Side-chain substitutions in a minibinder against a MarR family regulator

The target was a transcriptional regulator of the MarR family from Marvinbryantia, represented by this sequence: MVSYQIKRCIDGIAAKYGITGMQSRILTNLLYAEHTGQHVYHRDIEKLFGIRRSTVTSVVSHLEQNGYIVRKQAPGDARLKELVLKEKGRTVAQQMNCAIQEFDASLAGCLSDEEEKQLIAMLKTISQMLNGSSTTHPCRQIHEKQEDDILC

Its binding site was mostly helical, with hydrophobic patches set among charged side chains. The starting design was a three-helix minibinder of 70 residues: GPFPPSRLLELLSELIAEVVASAPDPEDPEVIEFLSLYMFIQALNAPEGETAEQLRRRVDREIEEFRAAQ

The binder's first helix lay against target Leu107, Ile120 and Leu123, its second ran past target Lys7, Arg25 and Phe49, and its third reached target Leu48. All structures were computed, and effects on binding were estimated from those models rather than measured. Each trial was made on, and compared with, the best design so far.

Trial 1. Binder Phe34, which rested against target Ser3, Tyr4 and Lys7 from the second helix, was changed to Tyr. With this substitution in place, predicted binding was about the same as for the starting design, which was retained. Tyr34 met the same three residues, suggesting that the added hydroxyl was accommodated without contributing much.

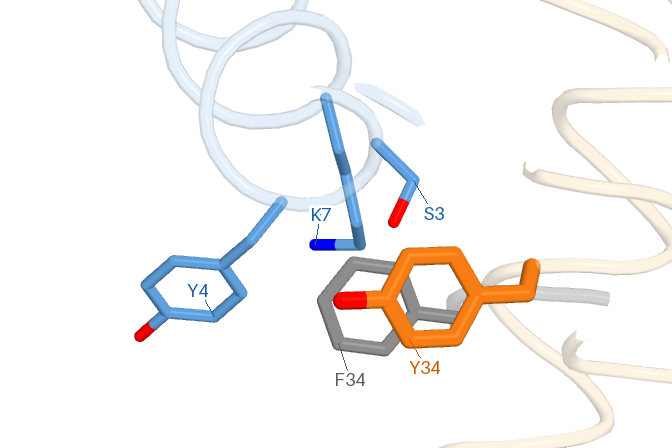
Phe34 to Tyr, with the old side chain in gray, the new one in orange, and target Ser3, Tyr4 and Lys7 in blue. Throughout, dashed lines are the polar contacts of just the one model drawn; the text follows the consensus of the predictions, so the two can differ.

Trial 2. Four binder substitutions were combined: Leu15 to Glu, Phe34 to Leu, Met39 to Ala and Arg56 to His. On the target, Leu15 had contacted Val2 and Ser3, Phe34 the patch around Tyr4, Met39 both Leu48 and Phe49, and Arg56 the backbone of Lys47. As modelled, the set probably made no difference to binding, and it was not kept. Leu34 and Ala39 preserved their predecessors' partners, Glu15 only grazed the target's N-terminus, and His56 lay against target Leu48. Gains and losses may have cancelled.

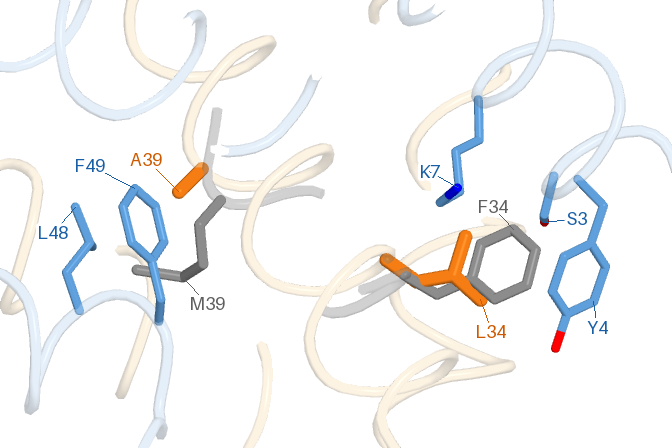
Phe34 to Leu and Met39 to Ala, with target Ser3, Tyr4, Lys7, Leu48 and Phe49.

Trial 3. Ser22, in the binder's first helix and without a consistent target contact, was changed to Ala. According to the prediction, this made the binder no better or worse at holding the target, so Ser stayed. Ala22 also lacked a partner, which may explain why a residue that generally favors helices brought no benefit.

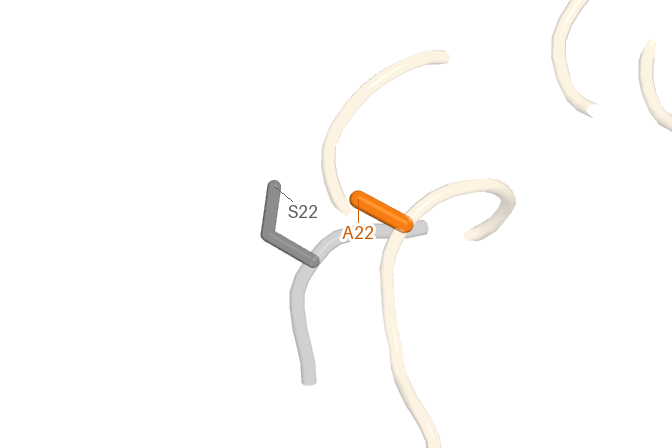
Ser22 to Ala, with no target residue near enough to be drawn.

Trial 4. Binder Leu44, which brushed target Asn97 and Ile100 from the second helix, was changed to His. With His in place, computed binding was essentially unchanged, and the substitution was dropped. His44 made only marginal contact with Ile100, so the position seemed too peripheral in this pose for its polarity to matter.

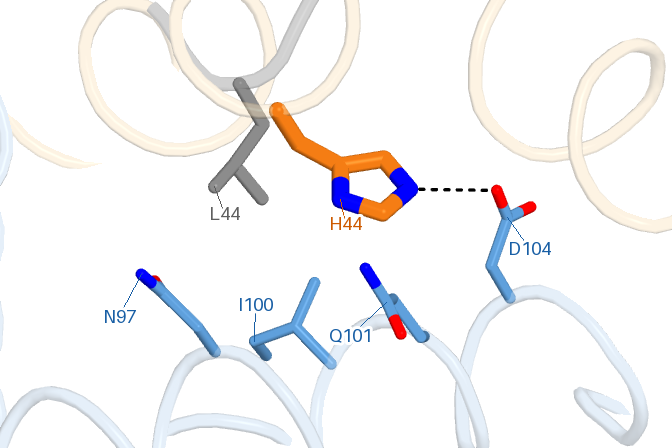
Leu44 to His, with target Asn97, Ile100, Gln101 and Asp104.

Trial 5. Ser6, in the binder's opening loop and hydrogen-bonded to target Asp104, was changed to Gln. The model indicated that this probably had no effect on binding, and Ser was retained. Gln6 found no lasting partner, implying that the hydrogen bond from Ser6 was dispensable.

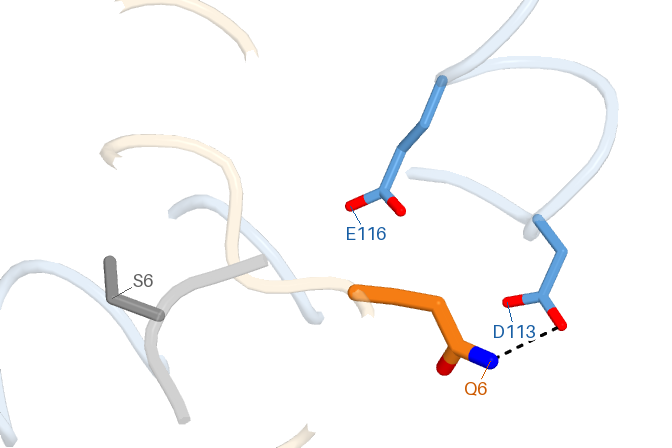
Ser6 to Gln, with the old binder superimposed on the new pose and target Asp113 and Glu116 drawn.

Trial 6. Binder Glu33 was changed to Val. From the second helix, Glu33 had formed a salt bridge with target Arg25 and leaned on Lys7, although it also sat near the like-charged Asp11. According to the prediction, Val made the binder far worse at holding the target, and it was rejected. No reliable pose emerged, so new contacts could not be assigned. A short, uncharged side chain cannot pair with Arg25, and its branching may also have strained the helix.

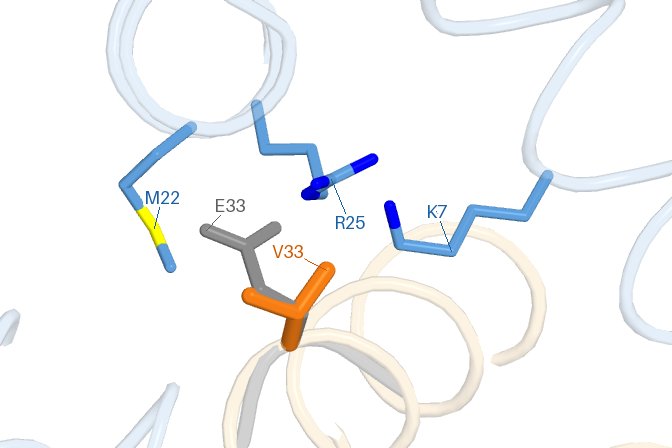
Glu33 to Val, with the variant superimposed on the earlier design's pose beside target Lys7, Met22 and Arg25.

Trial 7. Phe40, in the binder's second helix and seated against target Arg25, Thr28 and Ile100, was changed to Asp. With Asp in place, predicted binding was weaker than for the best design so far, so Phe remained. The variant could not be placed with confidence. Despite the positive charge of Arg25, this surface apparently suited a broad nonpolar ring better than a small carboxylate, which is costly to bury.

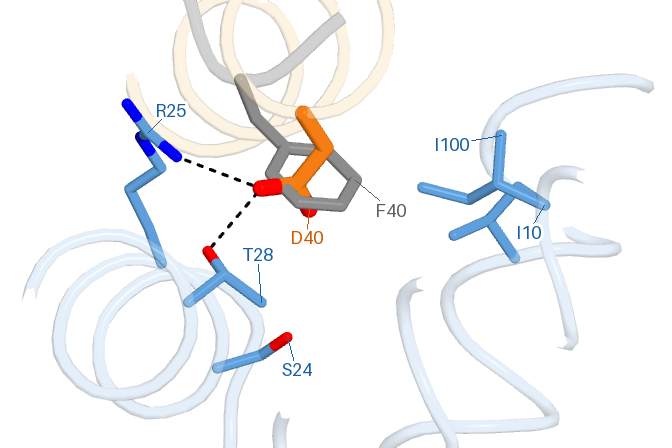
Phe40 to Asp, with target Ile10, Ser24, Arg25, Thr28 and Ile100.

Trial 8. Binder Phe34, still covering target Ser3, Tyr4 and Lys7, was changed to Ser. Judging by the prediction, this probably impaired binding, and it was discarded. The bound arrangement was uncertain. Since Tyr had been tolerated, as had Leu within a combination, Ser was plausibly too small to cover the patch.

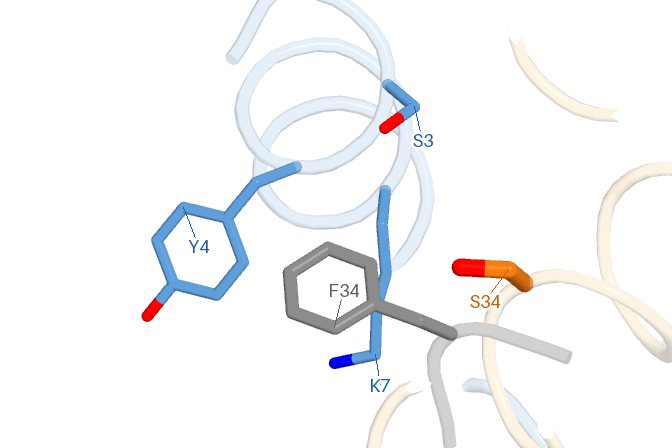
Phe34 to Ser, with target Ser3, Tyr4 and Lys7.

Trial 9. Glu62, in the binder's third helix and without a stable target partner, was changed to Arg. According to the prediction, this made the binder better at holding the target, and the variant became the best design so far. Arg62 made no persistent contact either, so the contacts did not explain the gain.

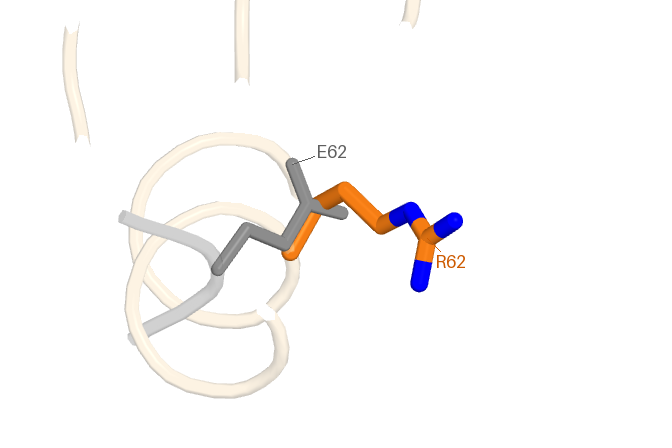
Glu62 to Arg, with no target residue close enough to be shown.

Trial 10. Binder Leu9, which lay against target Asp104 and Leu107 from the first helix, was changed to Val. With Val in place, computed binding was far weaker, and Leu was kept. The model gave no dependable pose. Both residues are hydrophobic, so the loss probably reflected the shorter reach of Val or its poorer fit to a helix.

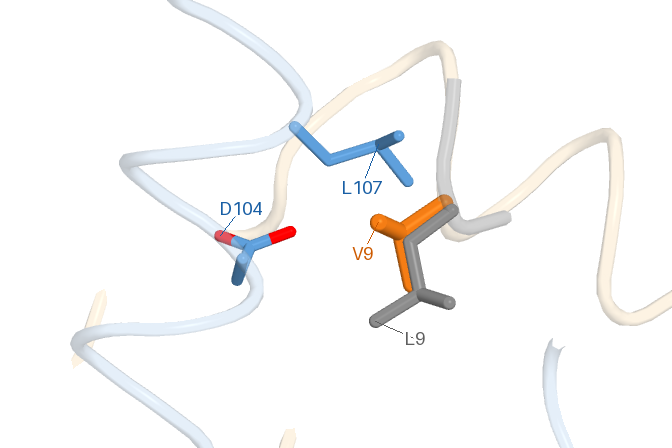
Leu9 to Val, with target Asp104 and Leu107.

Trial 11. Leu35, in the binder's second helix and only skimming target Leu48 and Phe49, was changed to Arg. As modelled, this probably improved binding, and it was carried forward. Arg35 hydrogen-bonded to the backbone of Leu48, suggesting that a long donor could reach a carbonyl that Leu could not use. The pose also shifted, bringing binder Phe40 onto target Asn97 and binder Leu44 onto target Ile100, while binder Arg56 lost its bond to target Lys47.

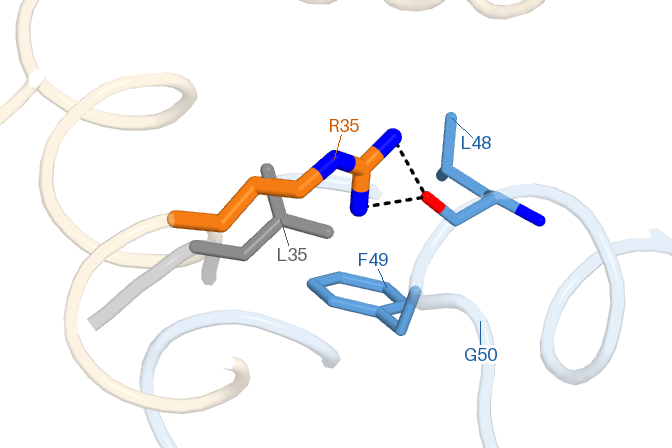
Leu35 to Arg, with target Leu48, Phe49 and Gly50.

Trial 12. Binder Ala43, which touched target Tyr32 from the second helix, was changed to Leu. According to the prediction, this made the binder far better at holding the target, and it was adopted. Leu43 reached target Thr28 and Asn29 as well as Tyr32, probably filling space that a methyl group had left open. The pose shifted again, settling binder Pro2 against target Tyr32 and His35 and binder Phe3 against Thr28, while contacts with target Met22 were lost.

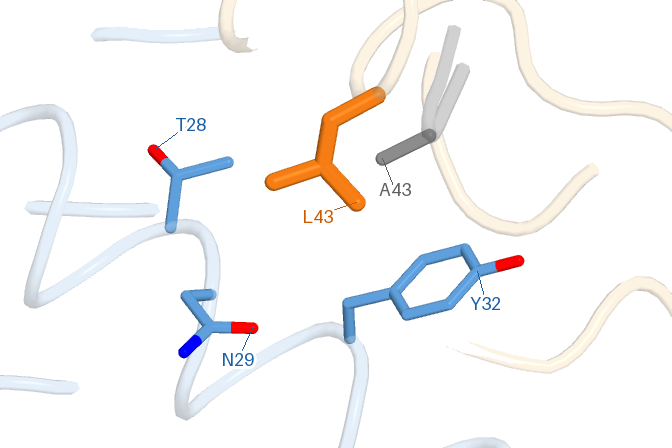
Ala43 to Leu, with target Thr28, Asn29 and Tyr32.

Trial 13. The binder received Glu18 to Leu, Met39 to Ala, Leu55 to Val and Phe66 to Leu together. At this stage Glu18 and Leu55 had no regular partners, Met39 touched target Leu48 and Phe49, and Phe66 touched target Leu130. With all four in place, predicted binding was stronger, and all were kept. Leu18, in the first helix, joined Leu66, in the third, on Leu130, while Val55 met Leu48 and Ala39 retained both neighbors. Wider hydrophobic coverage was a plausible cause, but no single substitution could be credited.

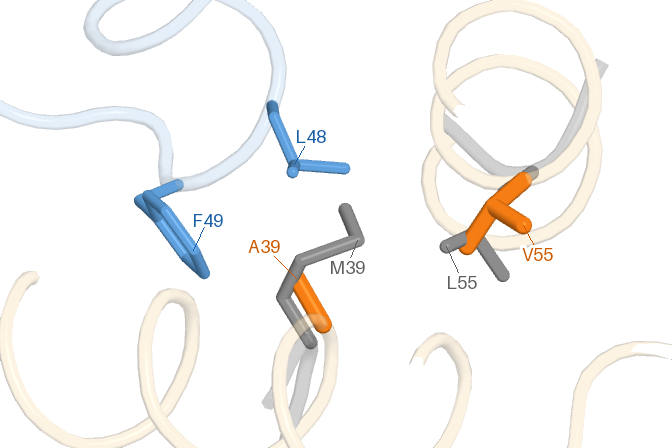
Met39 to Ala and Leu55 to Val, with target Leu48 and Phe49.

Trial 14. Binder Phe34, still against target Ser3, Tyr4 and Lys7, was changed to Gln. In the model this probably left binding unchanged, so Phe stayed. Gln34 held Ser3 and Tyr4 but not Lys7, which also lost a salt bridge to binder Glu33. Although the surrounding design had changed, the comparison with Tyr, Leu and Ser suggested that size mattered more here than aromaticity.

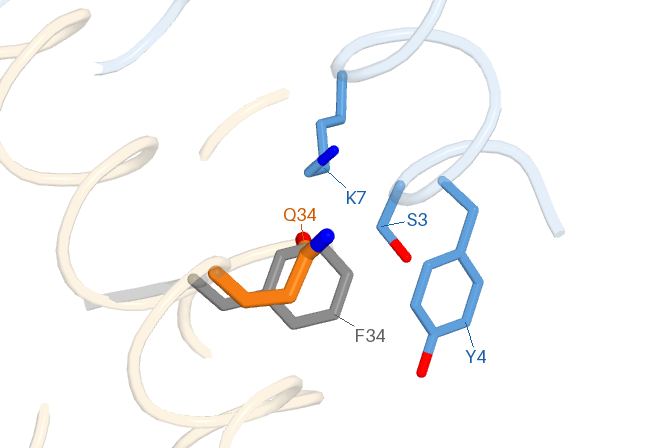
Phe34 to Gln, with target Ser3, Tyr4 and Lys7.

Trial 15. Glu65, in the binder's third helix and in faint contact with target Leu130 and Asn131, was changed to Thr. The binder was predicted to hold the target neither better nor worse, and Glu was retained. Thr65 rested against Asn131, but this small contact at the rim apparently added little.

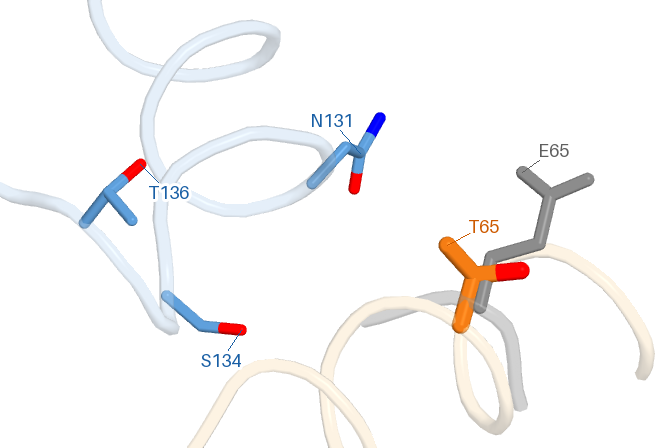
Glu65 to Thr, with target Asn131, Ser134 and Thr136.

Trial 16. Ile32, in the binder's second helix and pressed against Ile51 in a target loop, was changed to Asn. With Asn in place, predicted binding was weaker than for the best design so far, and the substitution was rejected. Asn32 only grazed target Phe49 and Gly50, and the salt bridge between binder Glu33 and target Lys7 disappeared. Loss of the hydrophobic pairing with Ile51 was the likely cause.

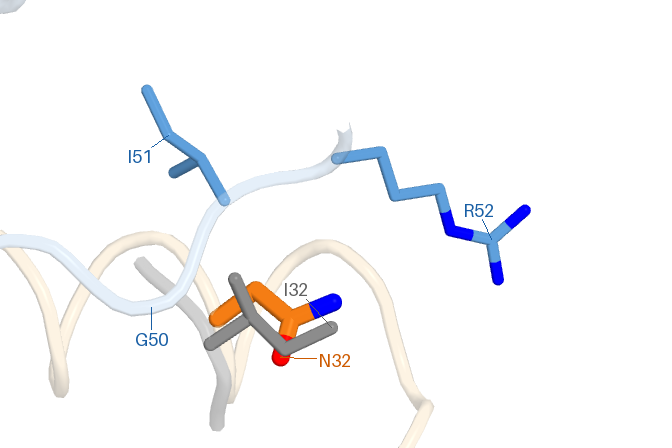
Ile32 to Asn, with target Gly50, Ile51 and Arg52.

The best design overall came from trial 13 and carried Glu18 to Leu, Leu35 to Arg, Met39 to Ala, Ala43 to Leu, Leu55 to Val, Glu62 to Arg and Phe66 to Leu. Its interface was modelled with confidence, and its predicted binding was far better than that of the starting design. Its sequence was: GPFPPSRLLELLSELIALVVASAPDPEDPEVIEFRSLYAFIQLLNAPEGETAEQVRRRVDRRIEELRAAQ

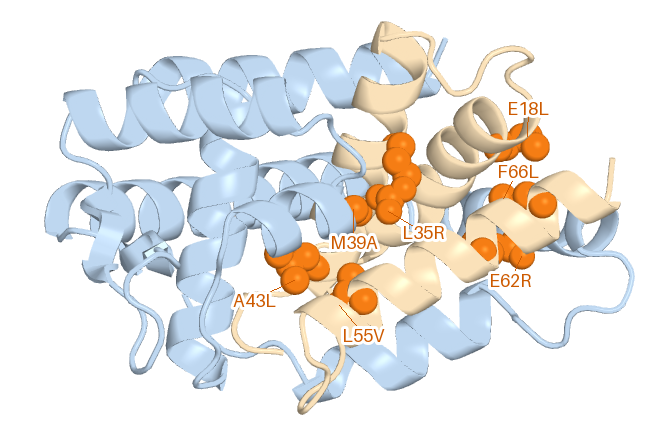
The whole final complex, with the target in pale blue, the binder in pale orange and side chains that differ from the start as orange spheres.

Taken together, the predictions favored a binder anchored by its second helix, with nonpolar side chains of sufficient bulk: Ile32 against target Ile51, Phe40 against target Arg25, Thr28 and Ile100, and Leu43 against target Thr28, Asn29 and Tyr32. In the first helix they favored Leu9 near target Asp104. The preferred polar residues were an acidic Glu33 facing target Lys7 and Arg25, and a long hydrogen-bond donor, Arg35, at the backbone of target Lys47 and Leu48. Binder Arg62 was also favored, although its hydrogen bonds to target Ser127 and Asn131 in the final model were absent when it was introduced. Leucines around target Leu130 were supported only as part of a combination.

Binder position 34 accepted several medium or large side chains, and positions 6, 22, 44 and 65 were indifferent to the one alternative tried at each. The predictions argued against shortening Leu9 to Val, shrinking Phe34 to Ser, replacing the carboxylate of Glu33 with a small hydrophobic group, or putting small polar or charged residues at positions 32 and 40.